# Tuning a nanobody against the ribonuclease P protein

The target is the ribonuclease P protein component from Lactobacillales: MKKSYRVKSEKDFQALFSKGKSYANRKFVIYRLAKEQPHYRLGLSVSKKLGNAVTRNLIKRRLRHIVMALDLKDCHHDIVIIARKGVEGLTYQEMKSNLIHVLKIADLL

The starting nanobody (VHH) was: QVQLVESGGALVQPGGSLRLSCAASGFSLSDSMVRWYRQAPGKEREWVAGMIVSDGITSYEDSVKGRFTISRDDARNTVYLQMNSLKPEDTAVYYCNVLNYEEYWGQGTQVTVSS

Predicted complex (target, then binder):
């Protein structure tokens, strides 16, 4: 995923923290904030409680792949996805199904 | 039953320090966004600081940056706001806010900075 698609600046996090909306299911929490920008930006958060660095990086890689493949509509949001406890035990397809579900709740699909 | 309990508010002299606590029971903070707000008399509640607890990513309102630090203690399911170099303008009721599946507010803790 290109660096321009990642949430990075402190001002972006300030806006997300002060004005962002949350949506969740049992496996994921999504924070989103509409922005004046040409495309969406993605942040991923996977706690050390879910596994070692290898496991966390694998989860992050799978989540990025799923989001890229879903082709979010003309989305101009900053989006932060937090993996909840239990994600570390999911197969790829279970992870995809849960992420699709919460993205629909968040009105991003 | 879900509770957020703030503590640590006090009267302190200008230049002093305080540490506020926000302890959660009935749910885990680990997948939450925790935010601190404050409200001075006659003013609107304003955002002060926030943390995505799972990563420790933090952000601060400009007037407190460098003086306030948000941190966490996962074992105690608690988030802290360390407030240094306090000024009279920091006088307010400070509220903990937790955003995850639902939004939760604490009752607030009074911070007064006065000589």
């Amino acid at each position: 995923m290109k660096k321009s698609y990642r949430v990075k600046s402190e001002k972006d996090f300030q806006a997300l923290f002060s004005k962002g909306k949350s949506y969740a299911n049992r496996k994921f929490v999504i924070y989103r904030l509409a922005k004046e920008q040409p495309h969406y930006r993605l942040g991923l958060s996977v706690s050390k409680k879910l596994g070692n660095a290898v496991t966390r990086n694998l989860i992050k890689r799978r989540l990025r792949h799923i989001v890229m493949a879903l082709d979010l509509k003309d989305c101009h949001h900053d989006i932060v996805i937090i993996a909840r406890k239990g994600v570390e035990g999911l197969t790829y397809q279970e992870m995809k199904s849960n992420l699709i579900h919460v993205l629909k709740i968040a009105d991003l699909l | 039953q879900v509770q957020l309990v703030e503590s640590g508010g006090a009267l302190v002299q200008p230049g002093g320090s305080l540490r506020l606590s926000c302890a959660a029971s009935g749910f885990s903070l680990s997948d939450s966004m925790v935010r601190w707000y404050r409200q001075a008399p006659g003013k609107e509640r304003e955002w002060v600081a926030g943390m995505i607890v799972s990563d420790g990513i933090t952000s601060y309102e400009d007037s407190v940056k460098g003086r306030f630090t948000i941190s966490r203690d996962d074992a105690r399911n608690t988030v802290y706001l360390q407030m240094n170099s306090l000024k009279p303008e920091d006088t307010a009721v400070y509220y903990c806010n937790v955003l995850n599946y639902e939004e939760y507010w604490g009752q607030g803790t009074q911070v007064t900075v006065s000589s």

The site spanned a target helix carrying Phe13, Gln14 and Phe17, strands carrying Ser22, Tyr31, Ser45 and Ile82, and a basic patch around Lys49, Arg84 and Lys85. Numbering is sequential along each chain, with no antibody scheme, and all mutations are in the binder. Every structure and outcome here was computed, and none was measured at the bench.

## 1. Gly50Asp/Ser54Asp

In CDR2, Gly50 grazed target Phe17, while Ser54 hydrogen-bonded to target Ser45 and rested against Ser47. With both aspartates introduced, the predicted complex was far weaker, and no reliable pose emerged. Burying charge near the phenyl ring may have been costly, though neither mutation was tried alone.

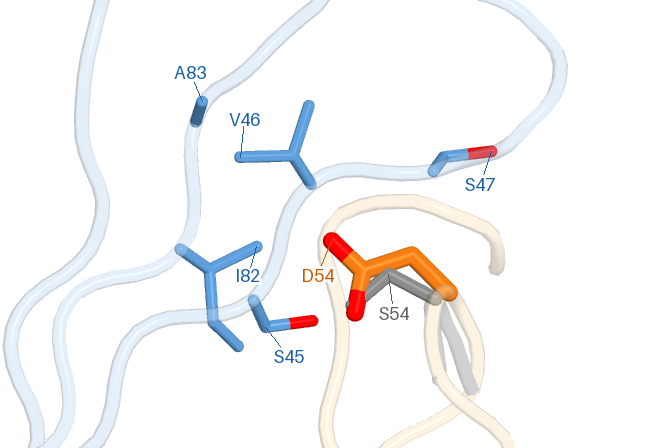
Ser54Asp overlaid on the earlier pose near target Ser45 and Ser47, with the old side chain gray, the new one orange and target residues blue. Here and below, any dashes link polar atoms that lie close in one sampled model; the text counts only contacts that most of the models share.

## 2. Arg35Lys/Gly50Ser/Met51Leu/Asp55Phe

Arg35 lay against target Phe17 and hydrogen-bonded to its backbone, Gly50 and Met51 brushed the same residue, and Asp55 hydrogen-bonded to target Ser45. The computed effect on binding was a large reduction from the start. The binder could not be placed with confidence, so the cause stayed open.

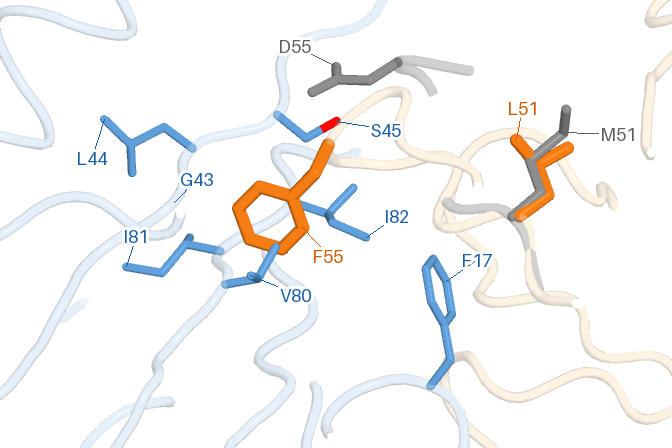
Asp55Phe and Met51Leu overlaid on the earlier pose near target Phe17, Ser45 and Ile82.

## 3. Ser54Ala

This mutation removed the hydroxyl from Ser54, a hydrogen-bond partner of target Ser45. It was predicted to make a better binder, and the mutant became the current lead. Ala54 lost the bond but still touched target Ser47, suggesting that the hydroxyl had not repaid the cost of shedding its water.

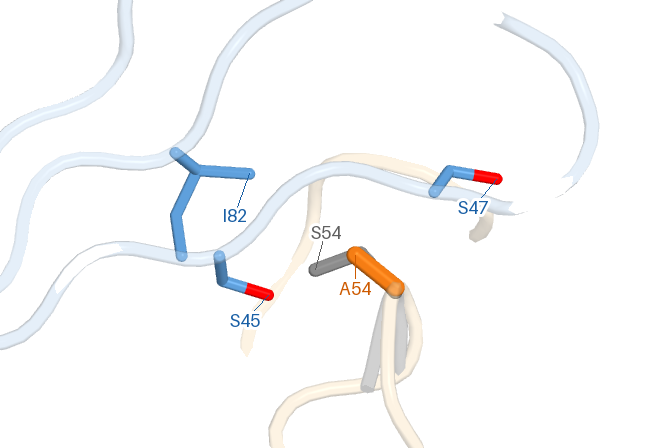
Ser54Ala beside target Ser45, Ser47 and Ile82.

## 4. Tyr101Leu

Tyr101 in CDR3 rested on target Ala24. The leucine mutant came out about level in predicted affinity and was not kept. Leu101 touched target Ala24 and Arg84, so the aromatic ring appeared dispensable.

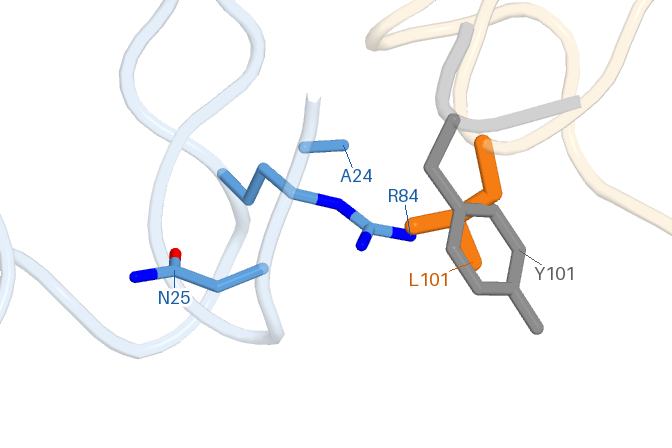
Tyr101Leu beside target Ala24, Asn25 and Arg84.

## 5. Ser30Phe/Ser32Lys/Ser59Lys/Tyr101Thr

Ser30 touched target Lys49, Ser32 skimmed target Tyr31, Ser59 sat against the target helix, and Tyr101 met target Ala24. Modelled recognition was far poorer in this mutant, with no dependable pose. Lys59 may have crowded the helix, but the other mutations could also have contributed.

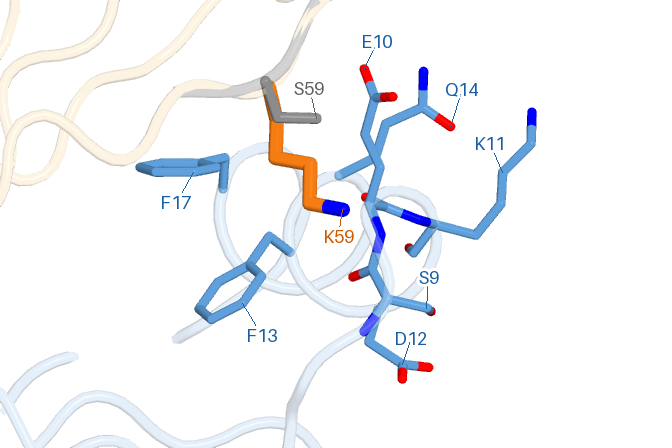
Ser59Lys overlaid on the earlier pose near target Phe13, Gln14 and Phe17.

## 6. Asp55Ser/Leu99Phe

Asp55 hydrogen-bonded to target Ser45, while Leu99 contacted target Ser22 and Tyr31, with a backbone hydrogen bond to the latter. With both mutations, the predicted complex was tighter, and this became the current lead.

Ser55 kept the bond to target Ser45, and Phe99 lay along target Ser22, Tyr23 and Ala24. Binder Asn100 traded its backbone bond to target Ser22 for a hydrogen bond to Arg84. The flat ring plausibly covered the strand better, although Ser55 may have shared the credit.

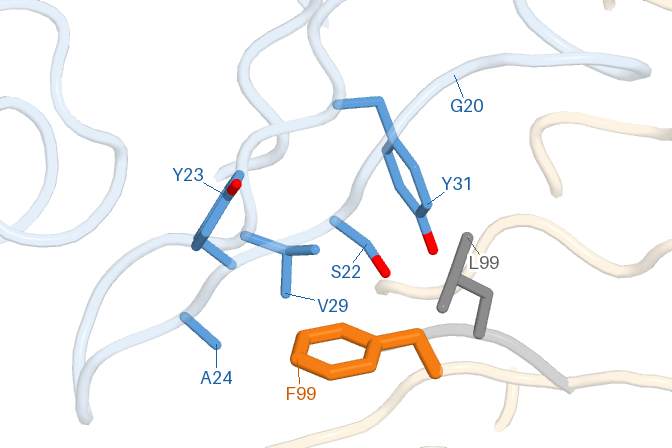
Leu99Phe beside target Ser22, Tyr23, Ala24 and Tyr31.

## 7. Phe99Ile/Asn100Lys

Phe99 covered the target strand from Ser22 to Ala24, and Asn100 hydrogen-bonded to target Arg84. Judged against the current lead, predicted binding fell sharply. No trustworthy pose was found, but losing the ring and placing lysine near an arginine were both plausible penalties.

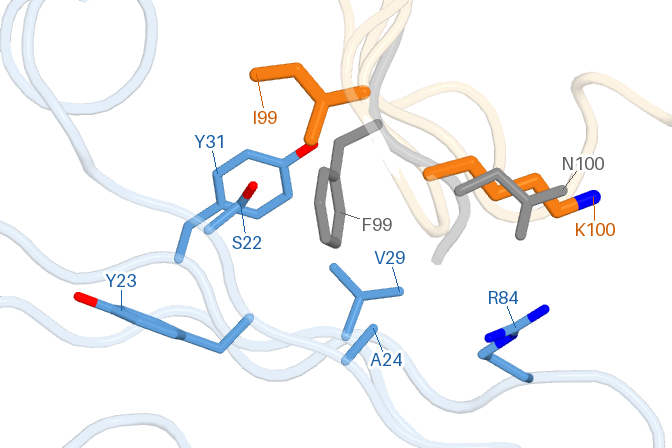
Phe99Ile/Asn100Lys beside target Ser22, Tyr23, Ala24 and Arg84.

## 8. Ile52Gly

Ile52 nestled among target Phe13, Phe17 and Ile82. Glycine was predicted to leave a far poorer binder, with no settled pose. Deleting the side chain probably emptied a hydrophobic cluster and may also have loosened CDR2.

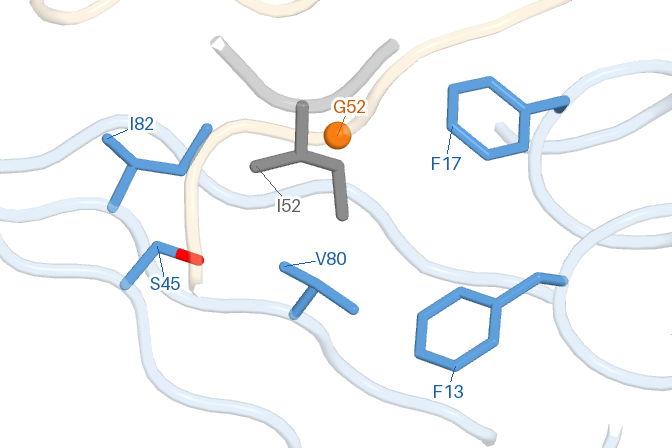
Ile52Gly overlaid on the earlier pose near target Phe13, Phe17 and Ile82.

## 9. Phe99Trp/Asn100Ser

Phe99 lay along target Ser22 to Ala24, with Asn100 reaching target Arg84. This mutant showed a large loss of predicted affinity and could not be positioned reliably. The indole may have been too bulky, or serine too short to reach the arginine.

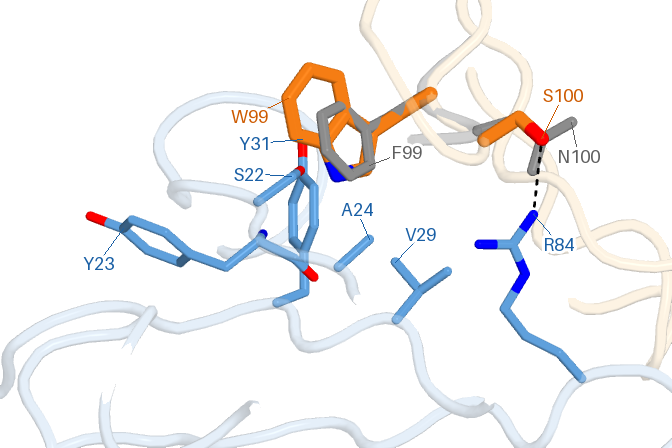
Phe99Trp/Asn100Ser beside target Ser22, Ala24 and Arg84.

## 10. Phe99Val

Here only the ring covering target Ser22, Tyr23 and Ala24 was replaced. Predicted recognition was poorer. Val99 fell back on target Ser22 and Tyr31, much like the original leucine, and binder Asn100 lost its bond to target Arg84. Valine seemed too small to span the strand.

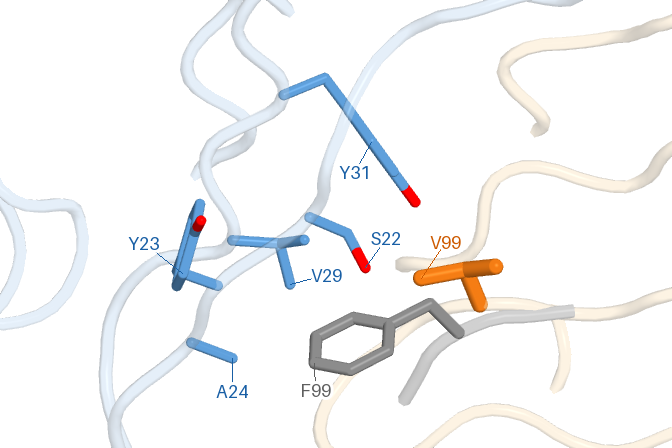
Phe99Val beside target Ser22, Tyr23, Ala24 and Tyr31.

## 11. Ser59Tyr

Ser59 fitted against target Phe13, Gln14 and Phe17, hydrogen-bonding to the Gln14 backbone. When tyrosine was introduced, the modelled complex was far weaker and had no convincing pose. There was probably too little room for a ring so near the helix.

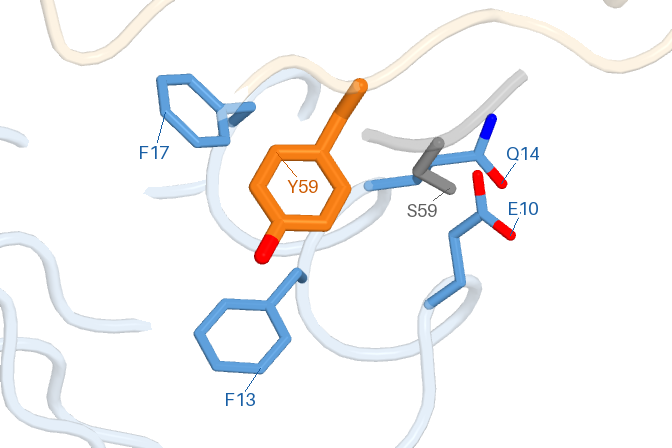
Ser59Tyr beside target Glu10, Phe13, Gln14 and Phe17.

## 12. Ser55Gln/Tyr101Phe

Ser55 hydrogen-bonded to target Ser45, and Tyr101 now leaned on target Asn25 and Arg26. The effect on predicted binding was a reduction. Gln55 bonded to the backbone of target Leu44 instead, while Phe101 kept both neighbours and added target Arg84. These contacts did not clearly explain the drop.

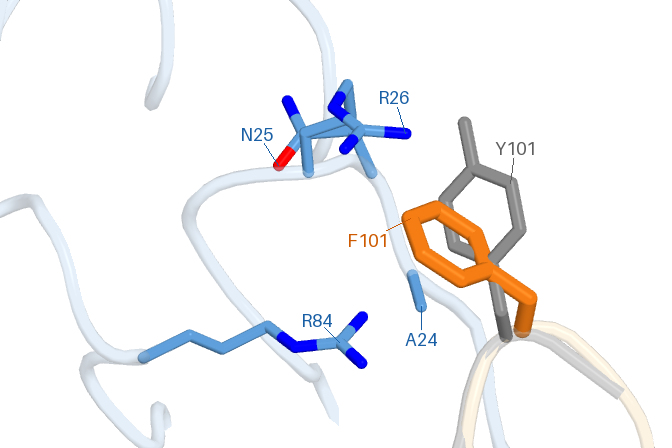
Tyr101Phe beside target Asn25, Arg26 and Arg84.

## 13. Ser30Asp/Asp31Trp

In CDR1, Ser30 touched target Lys49 and Asp31 formed a salt bridge with target Arg84. The pair was predicted to give a better binder and became the current lead.

Asp30 made a salt bridge with target Lys49 and a hydrogen bond to Ser47. Trp31 gave up the old bridge but spread across target Ser47, Lys49, Leu50, Arg84 and Lys85. Lysine and arginine have nonpolar stems beneath their charged tips, which may explain why an acid and a broad ring together suited this patch.

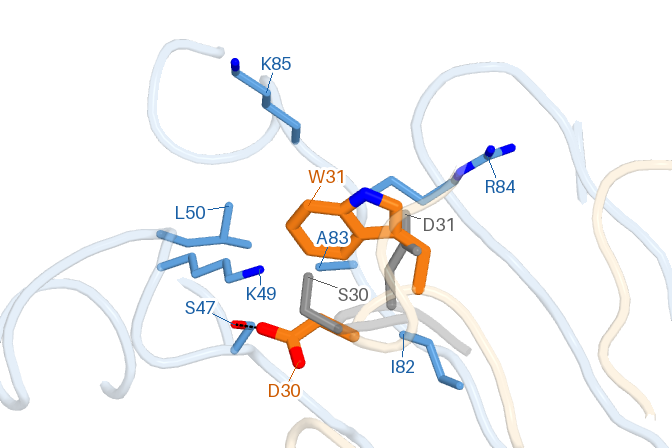
Ser30Asp/Asp31Trp beside target Ser47, Lys49, Leu50, Arg84 and Lys85.

## 14. Ile52Val/Phe99Tyr

Ile52 contacted target Phe13, Phe17 and Ile82, and Phe99 covered target Ser22 to Ala24. The result was a large loss in computed affinity. Val52 retained only target Phe17, whereas Tyr99 kept the strand contacts and hydrogen-bonded to the target Ser22 backbone. Thinner packing at 52 was a likely cause, though a cost from the new hydroxyl could not be excluded.

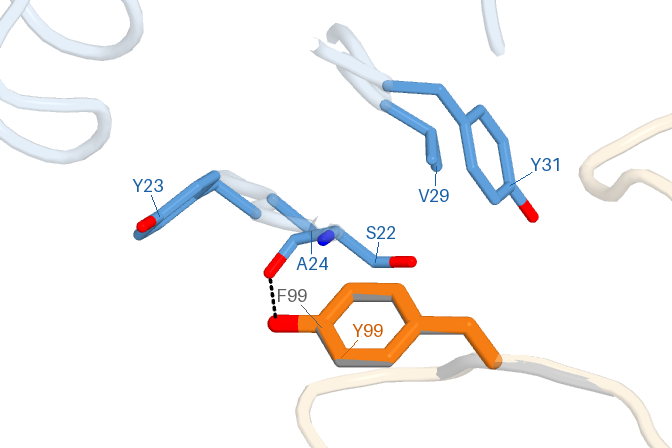
Phe99Tyr beside target Ser22, Tyr23 and Ala24.

## 15. Met33Ile/Asn100Glu/Tyr101Leu/Glu102Arg

Met33 touched target Leu16, Phe17 and Tyr31, and Asn100 hydrogen-bonded to target Arg84. Tyr101 engaged target Ala24 to Arg26, while Glu102 had no lasting partner. Predicted recognition was better, and all four mutations entered the current lead.

Ile33 sat against target Phe17, Tyr31 and Ile82. Glu100 formed a salt bridge with target Arg84, which Leu101 also touched, and Arg102 made no persistent contact. Binder Asp74 gained a salt bridge to target Lys49, while Asp30 let go of target Ser47. Charge pairing and reshaped hydrophobic packing may both have helped, but their shares were unresolved.

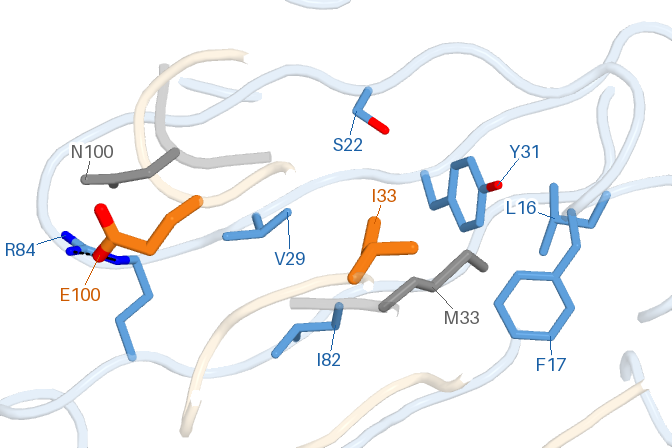
Met33Ile and Asn100Glu beside target Phe17, Tyr31, Ile82 and Arg84.

## 16. Gly50Ile

Gly50 made only glancing contact with target Phe17. Isoleucine brought a large reduction in predicted binding, with no credible pose. Like the earlier mutants carrying aspartate or serine here, this was consistent with a lack of space for any side chain.

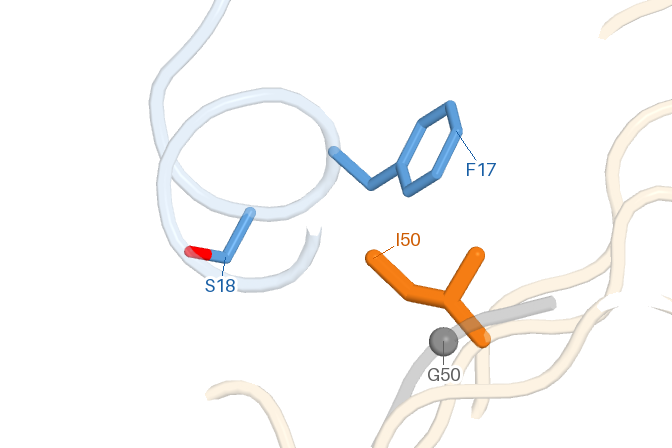
Gly50Ile beside target Phe17 and Ser18.

## 17. Phe99Gln

Phe99 by now contacted target Val29 as well as Ser22, Tyr23 and Ala24. Glutamine was predicted to leave a much poorer binder. Of those partners Gln99 kept only Ser22, to which it hydrogen-bonded, and binder Asp62 lost its salt bridge to target Lys11. A polar bond apparently could not replace the ring's broad packing.

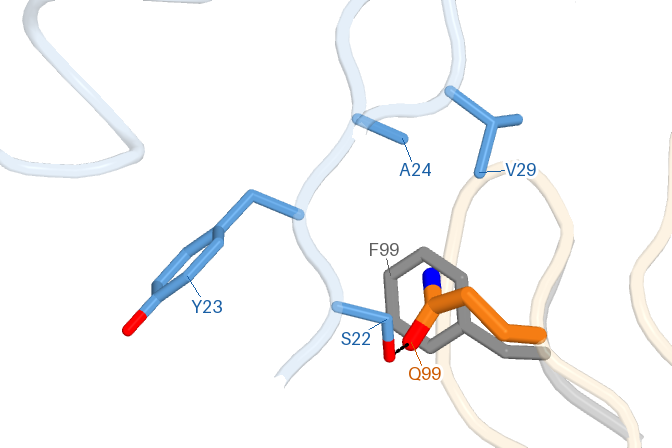
Phe99Gln beside target Ser22, Tyr23, Ala24 and Val29.

## 18. Arg35Tyr/Ser55Gly

Arg35 hydrogen-bonded to target Tyr31 and the Phe17 backbone, while Ser55 held target Ser45 through both side chain and backbone. Predicted affinity dropped steeply. Tyr35 touched target Phe17 and bonded to Ser22 and Tyr31, but lost the Phe17 backbone bond. Gly55 kept only its backbone bond. Either loss could have mattered.

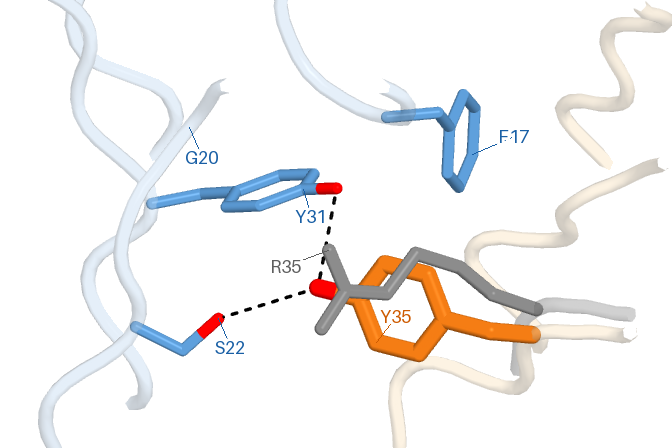
Arg35Tyr beside target Phe17, Ser22 and Tyr31.

## 19. Asp30Glu/Trp31Tyr/Ala54Gly/Ser59Phe

Asp30 paired with target Lys49, Trp31 covered the basic patch, Ala54 touched target Ser47, and Ser59 bonded to the target Gln14 backbone. Modelled recognition was far poorer.

Glu30 kept the salt bridge, but Tyr31 lost target Ser47 and Gly54 scarcely reached it. Phe59 lay on the helix without the hydrogen bond, while binder Arg35 and Trp47 lost packing against target Phe17, and Ile52 against target Ile82. Bulk at 59 may have wedged the surfaces apart, in keeping with Ser59Tyr.

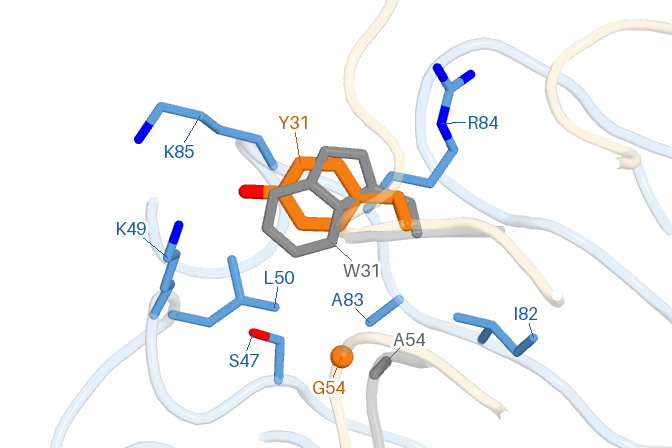
Trp31Tyr and Ala54Gly beside target Ser47, Leu50, Arg84 and Lys85.

## What this target wants

Mutant 15 was the best design overall, with a confidently modelled interface and far better predicted binding than the start. It carried Ser30Asp/Asp31Trp/Met33Ile/Ser54Ala/Asp55Ser/Leu99Phe/Asn100Glu/Tyr101Leu/Glu102Arg.

Its sequence was: QVQLVESGGALVQPGGSLRLSCAASGFSLDWSIVRWYRQAPGKEREWVAGMIVASGITSYEDSVKGRFTISRDDARNTVYLQMNSLKPEDTAVYYCNVFELREYWGQGTQVTVSS

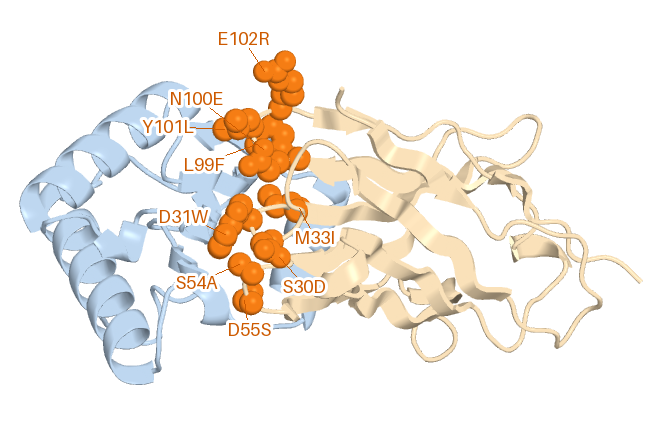
The whole final complex, with the target pale blue, the binder pale orange and side chains that differ from the start as orange spheres.

The predictions favored a hydrophobic centre around target Phe13, Phe17 and Ile82, supplied by binder Ile52 and Ile33 and flanked by Trp47, Ile57 and the hydrogen-bonding Arg35. Nearby they favored small binder residues: Gly50 and Ser59 against the helix, and Ala54 and Ser55 beside target Ser47 and Ser45.

Along the target strand at Ser22 to Ala24, they preferred phenylalanine at binder position 99. At the basic patch they favored binder Trp31 together with acids, Asp30 facing target Lys49 and Glu100 facing target Arg84, although these arrived only in combinations. Position 101 accepted tyrosine or leucine.

The clearest things to avoid, each predicted from a single mutation, were adding bulk at 50 or 59, removing the side chain at 52, and replacing Phe99 with a small or polar residue. New hydrogen bonds were a poor guide on their own, since several mutants gained them while losing both packing and predicted affinity.